# A minibinder against a Clp R domain, mutation by mutation

The starting design is a helical minibinder of 92 residues, set against the Clp R domain of the probable ATP-dependent Clp protease ATP-binding subunit from Chlamydia pneumoniae.

Target sequence: FEKFTNRAKQVIKLAKKEAQRLNHNYLGTEHILLGLLKLGQGVAVNVLRNLGIDFDTARQEVERLIGYGPEIQVYGDPALTGRVKKSFESANEEASLLEHNYVGTEHLLLGILHQSDSVALQVLENLHIDPREVRKEILKELET

Starting binder: GAEDFMAWLDRMFAANAPLPSLALMGSVQRQYAEALQEANFSPDELKRVQKHFQKLIAEADGGGDDEEDQAEFRRFLAEDDSEDDEDSEEEQ

All structures and binding outcomes here are computed predictions, not measurements.

Binder helix 2 runs from target Val119 past Tyr26 to Pro70. Helix 3 hydrogen-bonds to the target backbone through Gln50 and Gln54, and the next loop meets target Gly82 and Arg83. Helix 4 lays Phe73 and Phe76 against target Phe1 and Ile12. Each step mutates the template, meaning the best design so far.

## Step 1: A33M, Q50M

Binder Ala33 rests against target Gly69 and Pro70, while binder Gln50 hydrogen-bonds to the backbone of target Gln73 and Tyr75. One would expect this variant to bind more weakly than the template, so it is dropped.

Met33 keeps the same neighbours. Met50 lies against the target loop but cannot reproduce glutamine's side-chain hydrogen bonds, a plausible cost.

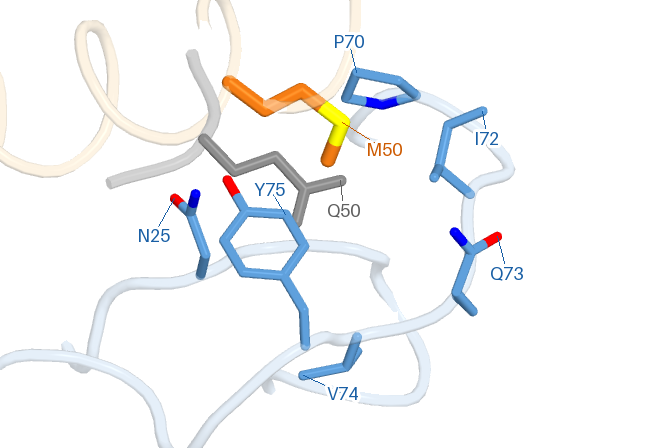
Q50M beside target Asn25, Gln73 and Tyr75, with the old side chain gray, the new one orange and target residues blue. Only one of the repeated predictions is pictured each time, with dashes for its possible hydrogen bonds; the text counts only contacts that most of the models share.

## Step 2: D4E, Q29N, I57V, D80I

Binder Asp4 has no stable partner; Gln29 touches target His24 and Ile66, Ile57 target Tyr26, and Asp80 target Lys13. Under these mutations, predicted affinity hardly moves, and the template stays.

Asn29 hydrogen-bonds to target Tyr26, which Val57 still touches, and Ile80 spans target Lys9, Ile12 and Lys13. Losses along helix 2 may offset these gains.

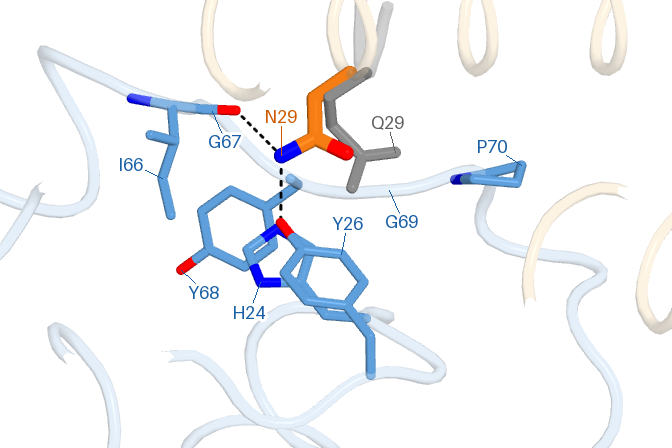
Q29N among target His24, Tyr26 and Ile66.

## Step 3: L24A, Q37E, Q50E, I57V

Binder Leu24 makes no lasting contact, Gln37 and Gln50 bond to the backbone of the target's Glu71–Tyr75 stretch, and Ile57 meets target Tyr26. The predicted binding verdict: greatly worsened, and the template stands.

The variant cannot be placed reliably, so contacts offer no explanation. One suspect is Q50E, since a charged glutamate cannot donate hydrogen bonds as glutamine does.

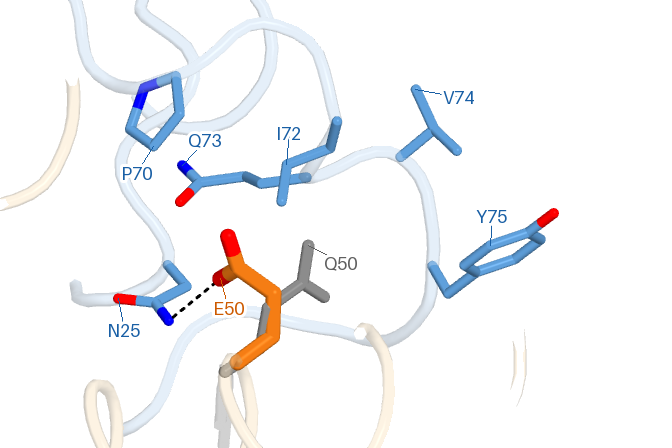
Q50E with target Asn25, Gln73 and Tyr75.

## Step 4: S21I, F53Y

Binder Ser21 only grazes target Arg83 and Asp117, as binder Phe53 does target Asn25. One would expect this variant to bind far more tightly, and it becomes the template.

Ile21 settles against target Val119, while Tyr53 remains marginal. The new hydrophobic contact is the likelier cause, although the two mutations are not separated here.

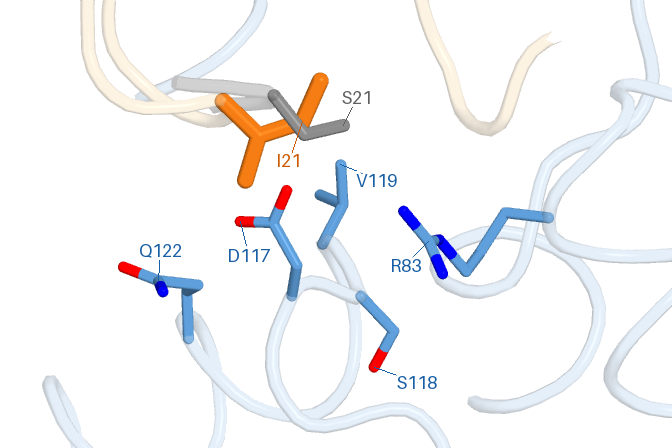
S21I near target Arg83, Asp117 and Val119.

## Step 5: L22A, G26A, Q29N, D80I

Binder Leu22 touches target Leu65 and Gln122, and Gly26 skims target Leu65 and Ile66. Binder Gln29 hydrogen-bonds to target His24 and Tyr26, and Asp80 pairs with target Lys13. Under these mutations, computed affinity stays about level, and none is kept.

Ala22 retains leucine's partners, Ala26 and Asn29 engage target Ile66, and Ile80 trades a salt bridge for broader contact. The exchanges seem to balance.

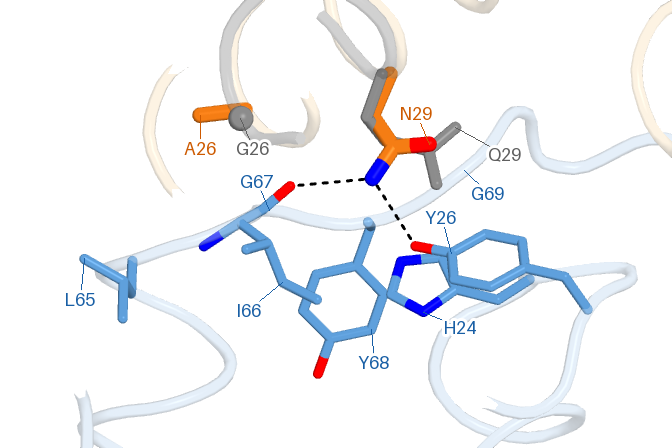
Q29N and G26A beside target His24, Tyr26, Leu65 and Ile66.

## Step 6: I21Q, I57V, E72A, D80I

Binder Ile21, Ile57, Glu72 and Asp80 contact target Val119, Tyr26, Phe1 and Lys13, respectively. The modelled binding verdict: much worse, so the template remains.

Gln21 leaves target Val119 to bond with target Arg83, and Ala72 scarcely reaches target Phe1. Since I57V and D80I appeared together in a neutral variant, suspicion falls on polarity at position 21 or the shortened side chain at 72.

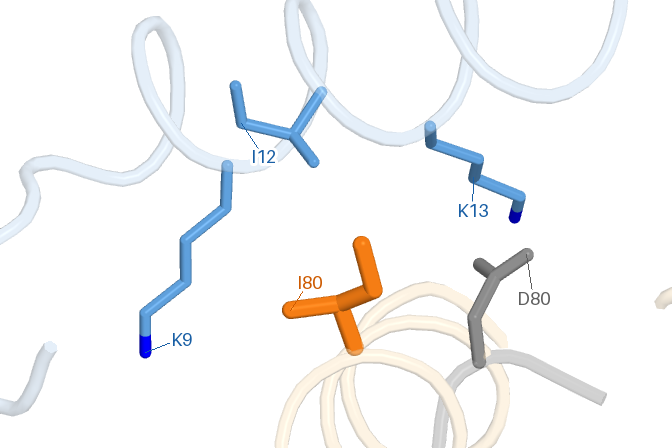
D80I against target Lys9, Ile12 and Lys13.

## Step 7: S88E, Q92R

Ser88 and Gln92 lie in the binder's tail, without steady target partners. One would expect this variant to bind about as tightly as the template, which is retained.

Neither new charge finds a lasting partner, which probably explains the indifference.

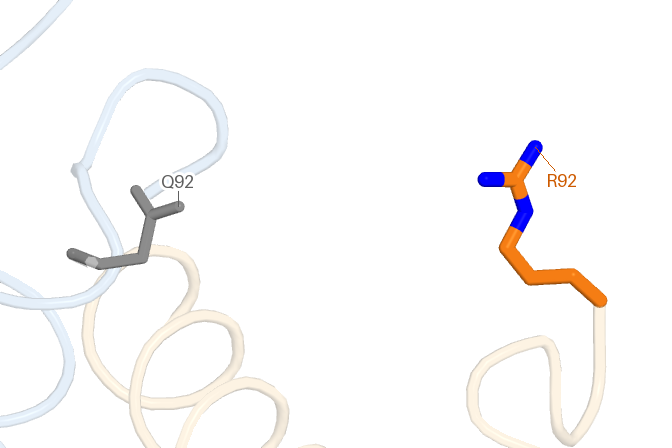
Q92R, with the old binder laid onto the new pose and no target residue close enough to draw.

## Step 8: E89G

Binder Glu89 also has no regular contact with the target. Under E89G, predicted affinity is essentially unchanged, and glutamate stays.

Gly89 is equally unengaged, suggesting that this charge is dispensable.

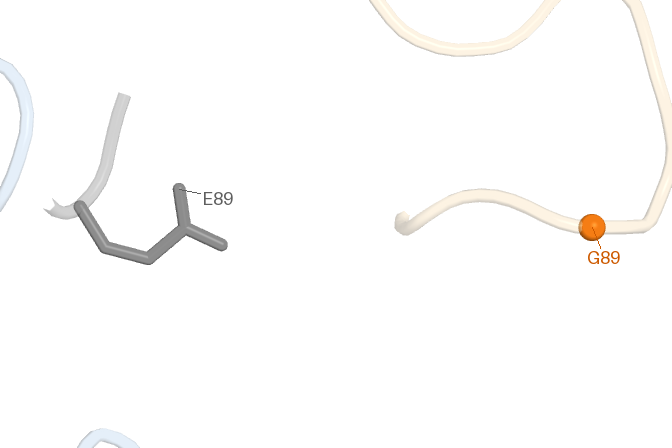
E89G, with the old binder overlaid on the new pose and no target residue nearby.

## Step 9: E86S

Binder Glu86 is another tail residue without a fixed partner. The computed binding verdict: steady, and the template is unchanged.

Ser86 gains no contact, and small shifts elsewhere apparently cancel.

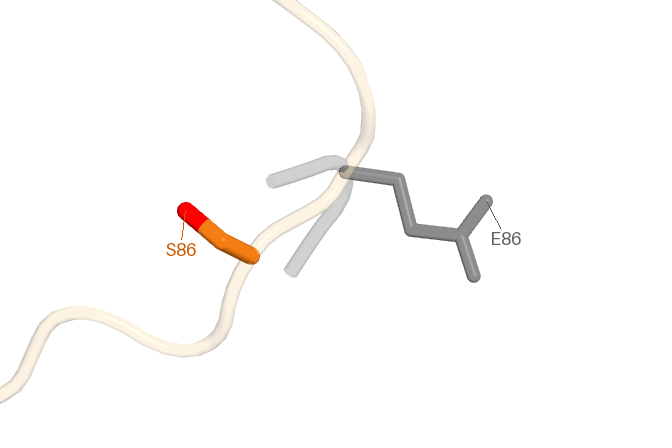
E86S, with no target residue within drawing range.

## Step 10: L77E

Binder Leu77 leans on target Lys16 and Asp77. One would expect the L77E variant to bind about as well as the template, so leucine remains.

Binder Glu77 forms a salt bridge with target Lys16 but also approaches the negative target Asp77. Attraction and repulsion likely offset each other.

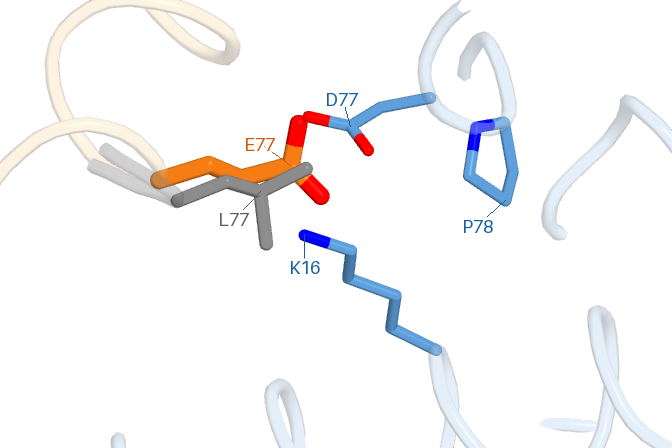
L77E beside target Lys16, Asp77 and Pro78.

## Step 11: L22A, Q37E, D80I, E86S

Binder Leu22 touches target Leu65 and Gln122, Gln37 meets target Ile72, Asp80 pairs with target Lys13, and Glu86 is free. Under these mutations, predicted affinity edges upward, and all four enter the template.

Ala22 keeps target Gln122, Glu37 disengages, and Ile80 covers target Lys9, Ile12 and Lys13. Lysine's long hydrocarbon stem can suit isoleucine, but D80I has also appeared in neutral and poorer variants, so it cannot take the credit alone.

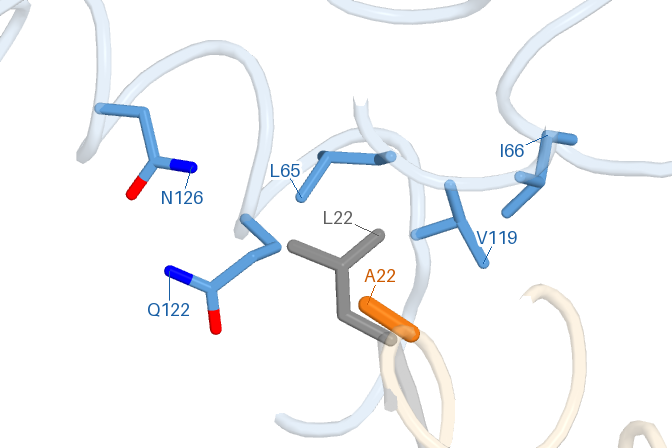
L22A near target Leu65, Val119 and Gln122.

## Step 12: A58Y, G62Q, I80V, E89S

Binder Ala58 and Gly62 hydrogen-bond through their backbones to target Gly82 and Lys86, respectively. Binder Ile80 covers the patch around target Ile12, and Glu89 is free. The predicted binding verdict: sharply worsened, and nothing is carried forward.

No dependable pose emerges, leaving the cause uncertain. Larger side chains at 58 and 62 may prevent the close backbone approach.

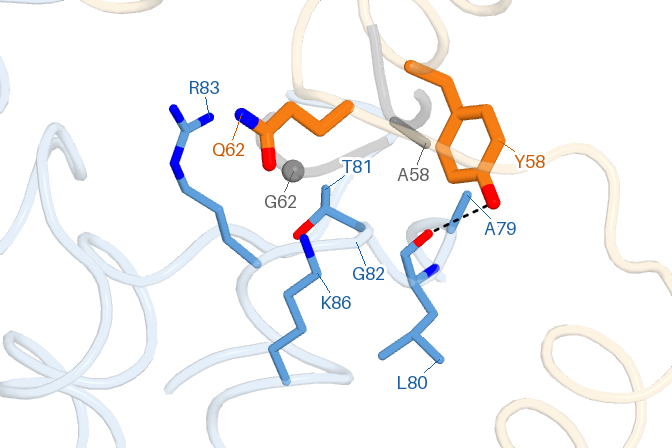
A58Y and G62Q beside target Thr81, Gly82, Arg83 and Lys86.

## Step 13: Q54K, Q70F

Binder Gln54 bonds to the backbone of target Asn25 and Asp77, and binder Gln70 to that of target Leu80. One would expect this variant to bind more weakly, so the template holds.

Lys54 keeps only the bond to target Asp77, and Phe70 merely brushes target Pro78 through Leu80. Losing amides that match the exposed backbone probably accounts for the decline.

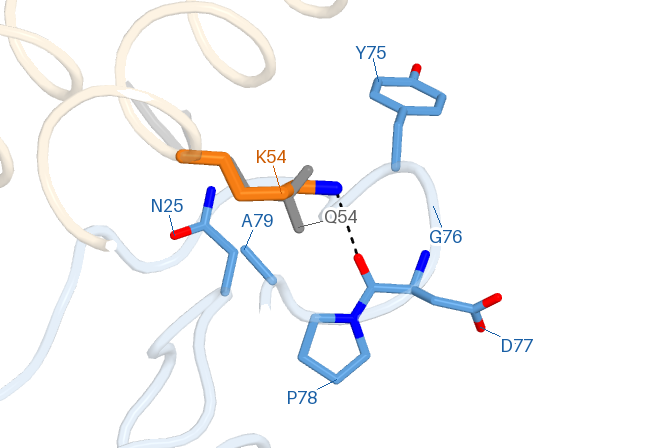
Q54K among target Asn25, Asp77 and Ala79.

## Step 14: E89H

Binder Glu89 still lacks a stable partner. Under E89H, modelled affinity moves slightly upward, giving a new template.

His89 makes no lasting contact either. Binder Gln70 regains target Ala79, but the contacts do not clearly explain this small gain.

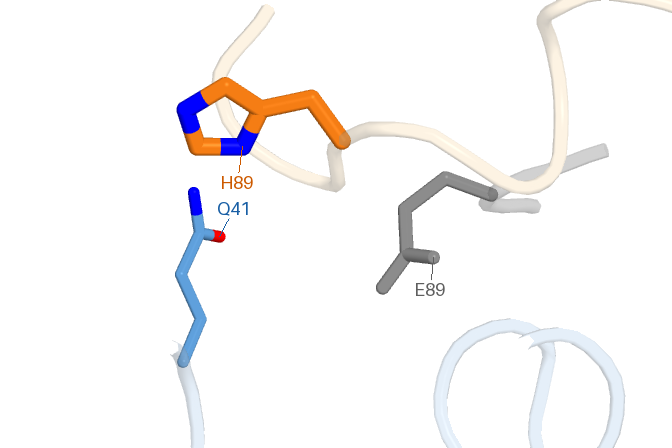
E89H near target Gln41, with the old binder laid onto the new pose.

## Step 15: I21S, S82E, D87E, H89E

Binder Ile21 lies across target Asp117, Ser118 and Val119, while binder Ser82, Asp87 and His89 are unengaged. The computed binding verdict: worsened, and the template is kept.

Ser21 hydrogen-bonds to target Arg83 and Asp117 but gives up target Val119. Polar bonds again seem a poor substitute for nonpolar contact, though undoing E89H may contribute.

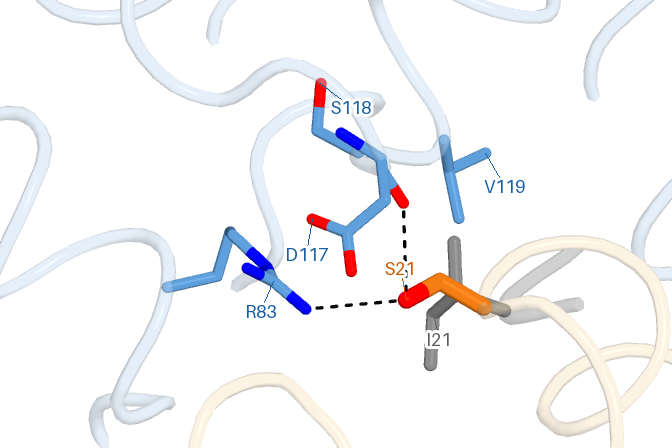
I21S with target Arg83, Asp117, Ser118 and Val119.

## Step 16: I21A, H89A

Binder Ile21 covers target Asp117 through Val119, and binder His89 has no steady partner. One would expect this variant to bind about as tightly as the template, which stays.

Ala21 still touches target Asp117 and Ser118, while binder Ala22 and Met25 take over target Val119. A small nonpolar residue may suffice when its neighbours compensate.

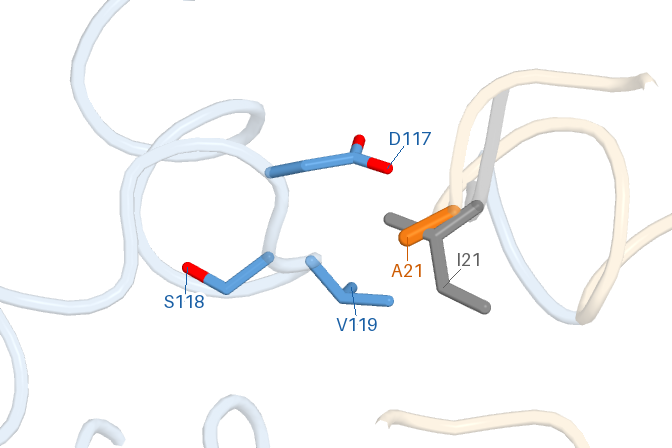
I21A beside target Asp117, Ser118 and Val119.

## The resulting design

The best design is the template from step 14, carrying S21I, L22A, Q37E, F53Y, D80I, E86S and E89H. It is predicted to bind far better than the start, with a confidently modelled interface.

Final binder: GAEDFMAWLDRMFAANAPLPIAALMGSVQRQYAEALEEANFSPDELKRVQKHYQKLIAEADGGGDDEEDQAEFRRFLAEIDSEDDSDSHEEQ

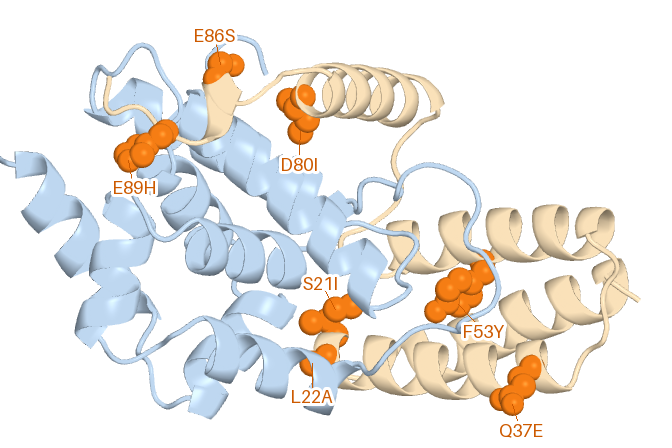
The final complex, with the target pale blue, the binder pale orange and side chains that differ from the start as orange spheres.

## What this target wants

The predictions favor a nonpolar residue at binder position 21, facing target Asp117 through Val119. Isoleucine or alanine serves, whereas variants with serine or glutamine fare worse. They also favor keeping binder glutamines 50, 54 and 70 along the target's loops, and small residues at 58 and 62. This evidence comes from grouped mutations, so individual contributions remain inferred.

Binder Met25 and Ile57 supply hydrophobic contact with target Tyr26, and binder Phe73, Phe76 and Ile80 cover the patch around target Phe1 and Ile12, although the methionine and both phenylalanines are never varied. Binder positions 22, 29 and 77 and the tail appear more tolerant. The changes to avoid, on these predictions, are polarity at 21, replacement of those three glutamines, and bulk where the two backbones meet.